# Nanobody design against a DUF2188 domain-containing protein

The target was a DUF2188 domain-containing protein from Methylocystaceae.

Target sequence: MAIETIHIVLTWSADKRGKLRAETPMKFNTAAEAKSRAERAESRFAGVVALSQGYDVDTEQADENPVVLFRAGRTPAEFDD

Starting nanobody, numbered sequentially along the chain: EVQLVESGGRLVRTGGSLRLSCAASGFTFRGSLMGWFRQAPGKEREVVAAIIVINGLAWHADFVKGRFTISRDNAKNTVYLQMNSLKPEDTAVYYCAALLLLPGSSDDNIIYWGQGTQVTVSS

Computed backbone of the complex, before any changes:
Amino acid sequence: MAIETIHIVLTWSADKRGKLRAETPMKFNTAAEAKSRAERAESRFAGVVALSQGYDVDTEQADENPVVLFRAGRTPAEFDD
Amino acid sequence: EVQLVESGGRLVRTGGSLRLSCAASGFTFRGSLMGWFRQAPGKEREVVAAIIVINGLAWHADFVKGRFTISRDNAKNTVYLQMNSLKPEDTAVYYCAALLLLPGSSDDNIIYWGQGTQVTVSS
Repeated sequence: MAIETIHIVLTWSADKRGKLRAETPMKFNTAAEAKSRAERAESRFAGVVALSQGYDVDTEQADENPVVLFRAGRTPAEFDD
Repeated sequence: EVQLVESGGRLVRTGGSLRLSCAASGFTFRGSLMGWFRQAPGKEREVVAAIIVINGLAWHADFVKGRFTISRDNAKNTVYLQMNSLKPEDTAVYYCAALLLLPGSSDDNIIYWGQGTQVTVSS
């Protein structure tokens, strides 16, 4: 059994007119780094999500849902449970 | 060496469909975060859709939601963009991208881009 995990931060910006745009996603080696990045980004972006997804390399099975490490602001409904 | 090879872009009529493909090599595909971006003339490159390759968890930009679907085939190291109900405003060069960490780094992301594939939607 070999578990790999991916940690991601997603952010959305508002332009001068308040219109939201998705930013390029960011990948991190640890959950703590992703969560910390999202926490620091909260005040600078309209919305943020940090999440982790585990995967068993040998069975090719992923955890059913990612773990949401942090979420704030305006985020897409795909990340609601 | 990281390589991303897009294919499938062409001229189609409004309301038509296309499927773009991106064959990936040179990195661990299943551990990656991949996506499709697009750039129309005179505009900034923008996110269209992204996918966590391991489990297929996907996210789409609001302007394509309901019309475009990102997916992957882990056996073929390939990411797809199924594009339905195409509109002239979808005309752009579409880029496949892989978001990876630099070796030895815990937070330095690097983006590898494909060459791009042109999608043109005529009225």

All structures and binding outcomes described here were predicted by computer, and none came from an experiment.

## Leu33 to Ile, Ile54 to Val and Ser106 to Asn

These swaps, one in each binding loop (CDR1, CDR2 and CDR3), left predicted binding essentially unchanged. Ile33 still met target Ile8 and Pro25 and added Lys27, while Val54 stayed against target Tyr55 and Ala62. Asn106 hydrogen-bonded to target Asn29. Binder Leu57 and Trp59, however, lost target Pro66 and Pro76, respectively, perhaps offsetting the gains. The starting nanobody remained the working design.

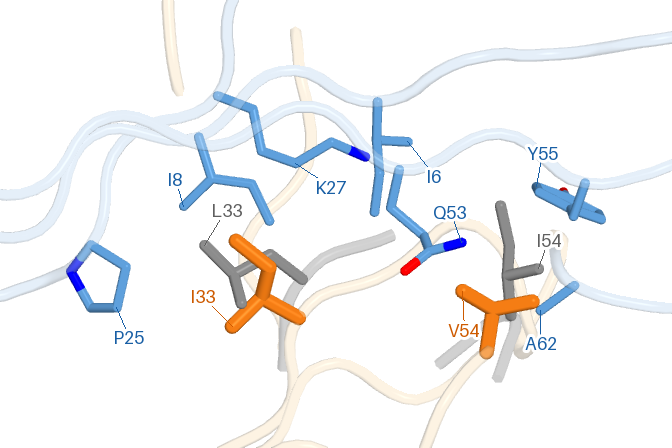
Leu33 to Ile and Ile54 to Val (old side chains gray, new ones orange) near target Ile8, Pro25, Tyr55 and Ala62 (blue). Dashes in these pictures mark polar contacts in a single prediction; the discussion ignores those that don't recur across predictions.

## Ser106 to Asn

On its own, this CDR3 swap left computed binding about level and was not kept. Serine had only grazed target Asn29, whereas asparagine hydrogen-bonded to it and rested against target Glu33. New polar contacts may yield little because both partners must first give up bonds to water.

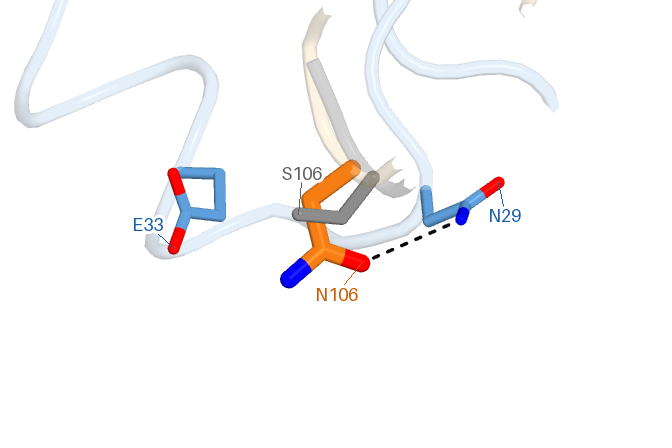
Ser106 to Asn beside target Asn29 and Glu33.

## Leu33 to Ile, Ile54 to Val and Pro103 to Lys

With the earlier CDR1 and CDR2 swaps joined by Lys103 in CDR3, computed binding went up. Ile33 retained target Ile8 and Pro25, and Val54 added target Gln53 and Gln61 to Tyr55 and Ala62. Lys103 brushed target Glu4, where proline had made no lasting contact.

Comparison with the first variant suggested a role for lysine, perhaps through its positive charge or a freer backbone, but it was not tested alone. This variant became the working design.

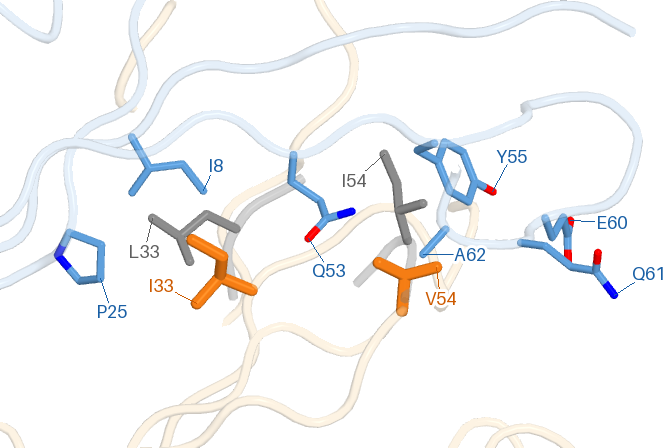
Leu33 to Ile and Ile54 to Val near target Ile8, Pro25, Gln53, Tyr55, Gln61 and Ala62.

## Asn55 to His, Trp59 to Val and Lys103 to Tyr

Predicted binding was sharply reduced by these CDR2 and CDR3 swaps, and no reliable complex emerged. Previously, Asn55 had hydrogen-bonded to target Gln53, and Trp59 had nestled among target Leu10, Trp12, Pro76 and Phe79. Valine was probably too small to cover that hydrophobic patch, although the other swaps may have contributed.

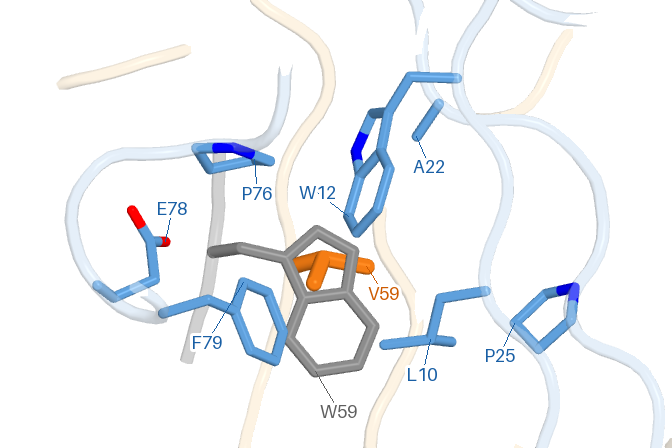
Trp59 to Val among target Leu10, Trp12, Pro76 and Phe79.

## Ile33 to Asp

With aspartate at this CDR1 position, the nanobody was predicted to bind far more weakly and could not be placed with confidence. Isoleucine had lain against target Ile8 and Pro25, a nonpolar surface that presumably offered nothing to compensate for burying a charge.

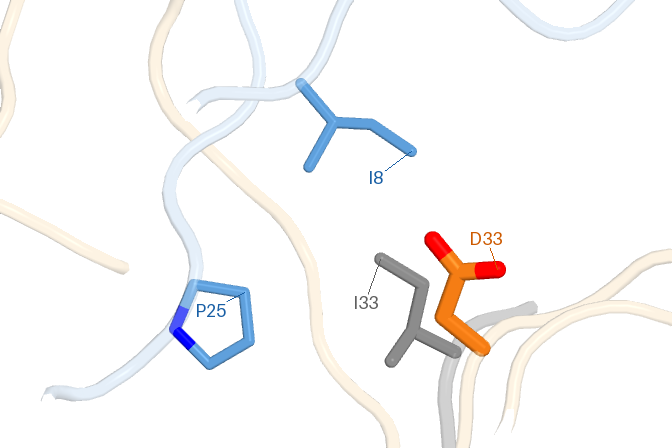
Ile33 to Asp, overlaid on the earlier pose, beside target Ile8 and Pro25.

## Asn109 to Trp

Computed binding went down steeply with tryptophan at this CDR3 position, and the bound arrangement became uncertain. Asn109 had touched target Met26 and hydrogen-bonded to the backbone of Lys27. A bulky indole ring probably could not fit so close to the target strand.

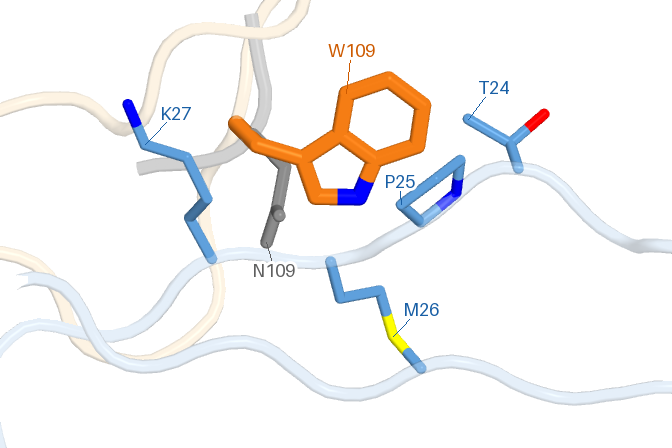
Asn109 to Trp along target Thr24, Pro25, Met26 and Lys27.

## Asn109 to Asp

Aspartate at the same position greatly improved predicted binding and entered the working design. It kept the hydrogen bond to the backbone of target Lys27 but lost the Met26 contact. Elsewhere, binder Arg30 bonded to the backbone of target Glu60, binder Leu57 reached target Glu78, and binder Leu102 met target Ile6.

Aspartate nearly matches asparagine in size, and its negative charge may have suited the surroundings of target Lys27, although no salt bridge appeared.

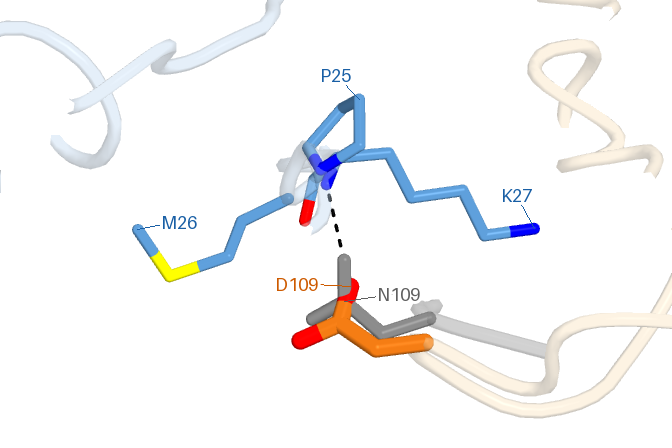
Asn109 to Asp beside target Pro25, Met26 and Lys27.

## Leu100 to Phe, Leu101 to Arg and Asp108 to Ser

This CDR3 variant was predicted to bind much more weakly. Phe100 preserved a backbone hydrogen bond to target Lys27, and position 108 remained peripheral. Arg101 traded leucine's packing against target Ile6 for a hydrogen bond to the backbone of Thr5. Binder Ile33 and Ile52 also lost target Pro25 and Ile8, respectively. Poorer hydrophobic packing was a plausible cause, though no single swap could be blamed.

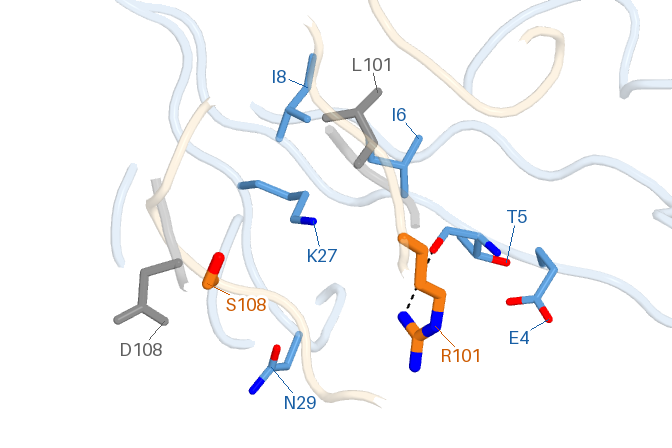
Leu101 to Arg and Asp108 to Ser near target Thr5, Ile6, Lys27 and Asn29.

## Ile111 to Leu

Exchanging these isomers in CDR3 made no appreciable difference to computed binding. Both rested on target Thr24, which seemed indifferent to their branching. The working design kept isoleucine.

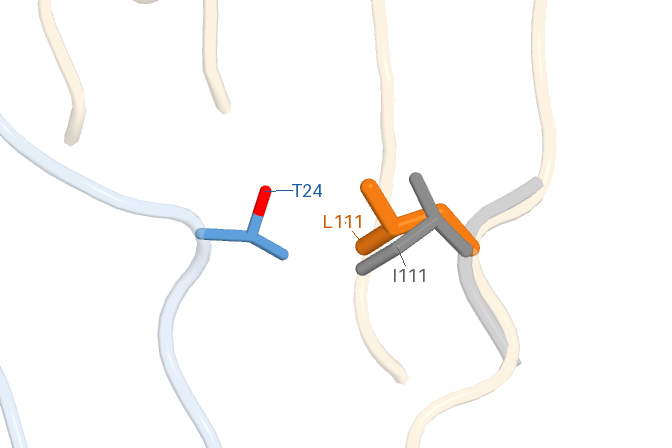
Ile111 to Leu beside target Thr24.

## Ser106 to Asn, Asp109 to Asn and Ile110 to Glu

Predicted binding was improved by these CDR3 swaps, and all were carried forward. Asn106 gave up serine's hydrogen bonds to target Lys27. The restored Asn109 kept its bond to that residue's backbone and lay against target Met26 and Lys27. Position 110 made no persistent contact before or after.

The contacts did not clearly explain the gain. Glu110 may have replaced a useful negative charge lost from position 109, but no variant isolated that effect.

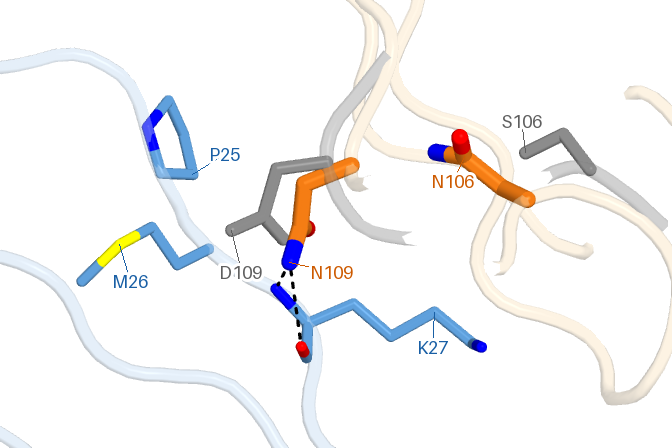
Asp109 to Asn and Ser106 to Asn near target Pro25, Met26 and Lys27.

## Gly31 to Asn, Asn55 to Asp and Leu102 to Tyr

With one swap in each CDR, computed binding went down markedly. Asn31 made fuller contact with target Tyr55, but Asp55 lost the hydrogen bond to target Gln53 and sat against Glu64, possibly causing charge repulsion. Tyr102 abandoned leucine's contacts with target Glu4, Ile6 and Tyr55, bonding through its backbone to Lys27 instead. Either disruption could have mattered.

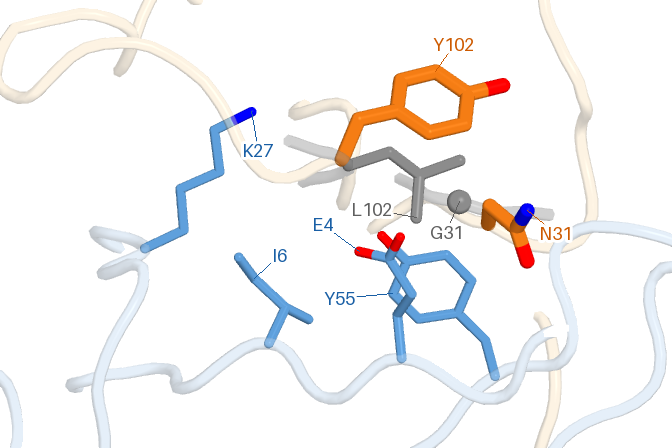
Leu102 to Tyr and Gly31 to Asn near target Glu4, Ile6, Lys27 and Tyr55.

## Asn109 to Trp, alongside Asn106 and Glu110

In the updated CDR3, tryptophan again reduced predicted binding severely and gave no dependable complex. Asparagine had fitted against target Met26 and Lys27 while bonding to the latter's backbone. The repeat strengthened the inference that this site needed a compact polar side chain.

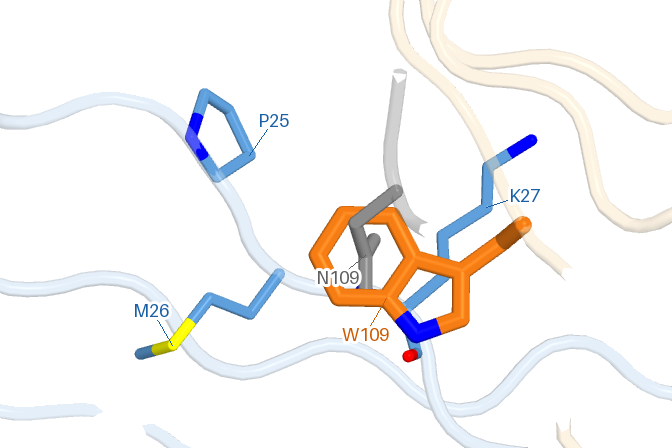
Asn109 to Trp beside target Pro25, Met26 and Lys27.

## Ile33 to Asn

The variant with asparagine in this CDR1 site was predicted to bind far more weakly, and its placement was unresolved. Since neutral asparagine fared like aspartate, charge alone could not explain both results. Target Ile8 and Pro25 appeared to need a hydrophobic partner.

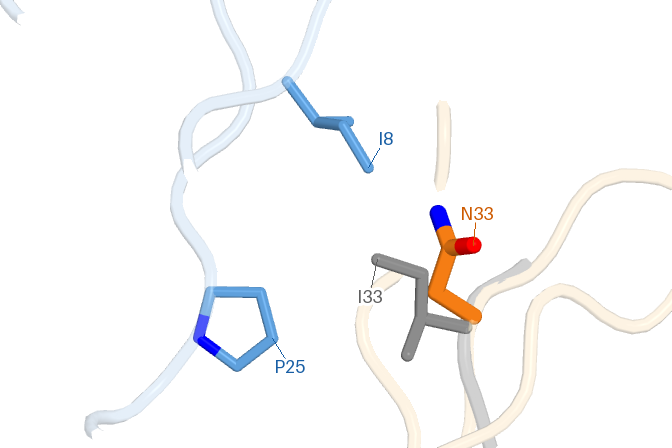
Ile33 to Asn, overlaid on the earlier pose, beside target Ile8 and Pro25.

## Ile33 to Leu, Val54 to Ile and Leu102 to Phe

Restoring the original CDR1 and CDR2 residues while placing phenylalanine in CDR3 left predicted binding roughly unchanged. Leu33 kept target Pro25 but lost Ile8, and Ile54 matched valine's contacts. Phe102 held target Tyr55 and exchanged Glu4 and Ile6 for Glu60. These sites apparently tolerated some variation in hydrophobic shape, but the swaps were not adopted.

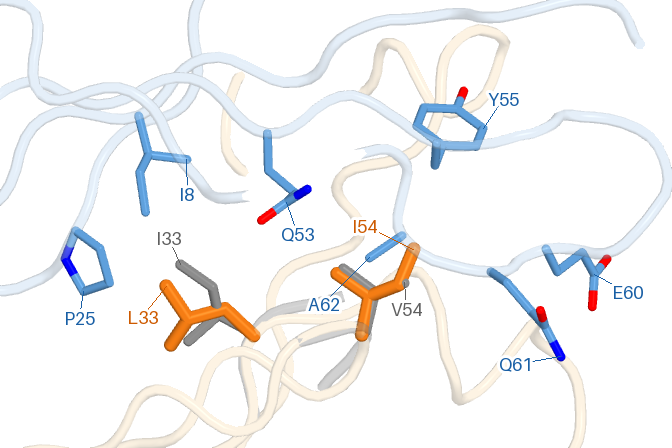
Ile33 to Leu and Val54 to Ile near target Ile8, Pro25, Tyr55, Gln61 and Ala62.

## Leu102 to Gly

Removing this CDR3 side chain sent computed binding down sharply. Leucine had spanned target Glu4, Ile6 and Tyr55, whereas glycine only skimmed Glu4 and Lys27. Binder Ile52 also lost target Ile8. Both the missing nonpolar surface and a more flexible loop could have contributed.

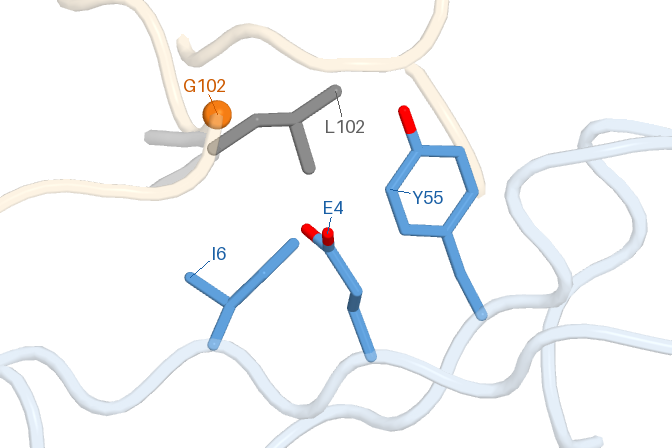
Leu102 to Gly beside target Glu4, Ile6 and Tyr55.

## Val54 to Pro, Asn55 to Ser and Lys103 to Arg

These CDR2 and CDR3 swaps greatly reduced predicted binding. Pro54 retained target Tyr55 but lost Gln61 and Ala62. Ser55 still hydrogen-bonded to target Gln53, and Arg103 kept its backbone bond to target Glu4 while adding a bond to the backbone of Asn29. With those polar links intact, lost packing or proline's backbone constraint seemed plausible causes, though neither was isolated.

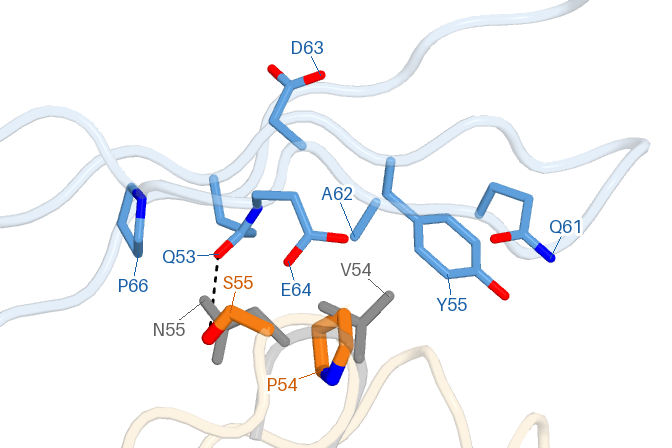
Val54 to Pro and Asn55 to Ser near target Gln53, Tyr55, Gln61, Ala62 and Pro66.

## Leu101 to Asp, Leu102 to Lys and Ile111 to Thr

This more polar CDR3 variant was predicted to bind much more weakly, with no trustworthy bound structure. Leu101 had covered target Ile6, Leu102 had met target Glu4, Ile6 and Tyr55, and Ile111 had touched target Thr24. Charged and polar replacements probably suited this largely nonpolar packing poorly.

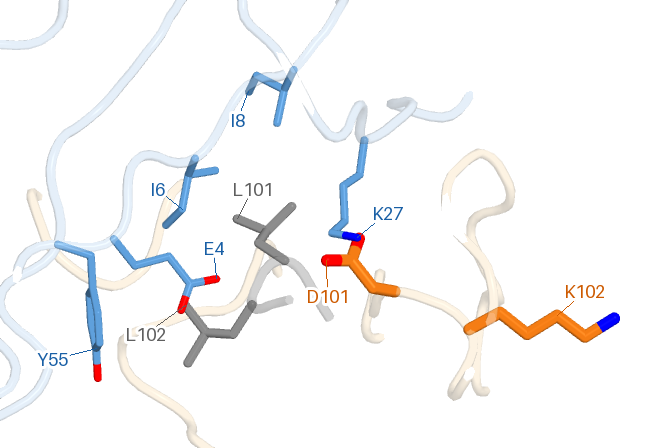
Leu101 to Asp and Leu102 to Lys, overlaid on the earlier pose, near target Glu4, Ile6 and Tyr55.

## Leu100 to Tyr

Computed binding went down substantially with tyrosine at this CDR3 position. Leucine had scarcely reached target Lys27, while tyrosine pressed against target Ile6, Ile8 and Lys27. Meanwhile, binder Ile52, Val54 and Asn55 lost their packing against target Ile8, Gln61 and Gln53, respectively. The larger ring may have gained its contacts by unseating CDR2.

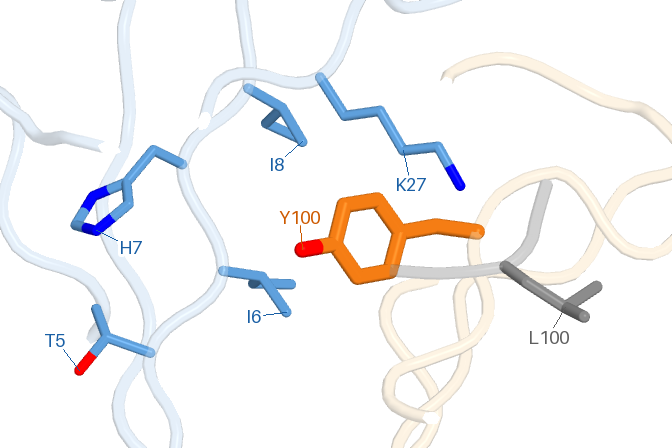
Leu100 to Tyr near target Ile6, Ile8 and Lys27.

## The resulting design and what the predictions favored

The best design carried Leu33 to Ile, Ile54 to Val, Pro103 to Lys, Ser106 to Asn and Ile110 to Glu, with position 109 back at its original asparagine. It was predicted to bind far more tightly than the starting nanobody, and its interface was modelled with confidence.

Final sequence: EVQLVESGGRLVRTGGSLRLSCAASGFTFRGSIMGWFRQAPGKEREVVAAIIVVNGLAWHADFVKGRFTISRDNAKNTVYLQMNSLKPEDTAVYYCAALLLLKGSNDDNEIYWGQGTQVTVSS

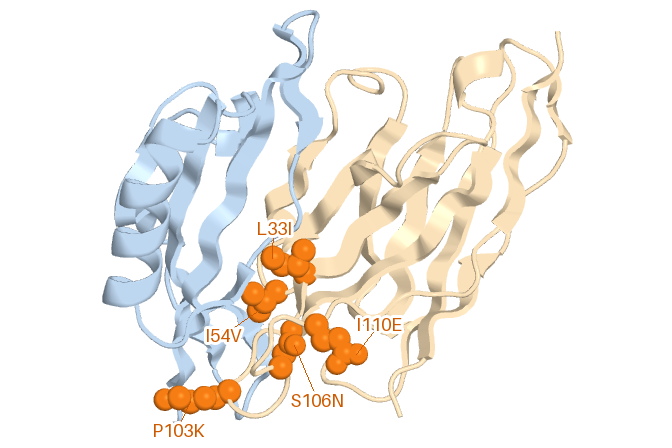
The whole final complex, with the target pale blue, the binder pale orange and the side chains that differ from the start as orange spheres.

The predictions favored a binder that covered the target's hydrophobic patches. Binder position 33 suited isoleucine or leucine near target Ile8 and Pro25, and position 54 suited valine or isoleucine against target Tyr55 and Ala62. Binder position 102 called for a sizeable nonpolar side chain near target Ile6 and Tyr55. Combined swaps also argued, less directly, for keeping binder Trp59 against target Trp12 and Phe79, binder Leu101 on target Ile6, and binder Asn55 bonded to target Gln53.

At binder position 109, the predictions favored compact aspartate or asparagine, bonded to the backbone of target Lys27. A negative charge at binder position 109 or 110 and lysine at 103 accompanied improvements, though only Asp109 was tested alone.

In the binder, the predictions disfavored polar residues at 33, glycine at 102, tryptophan at 109, tyrosine at 100, and combinations that put charges at 101 or 102 or proline at 54. Extra contacts at one position did not reliably improve computed binding, especially when packing was lost elsewhere.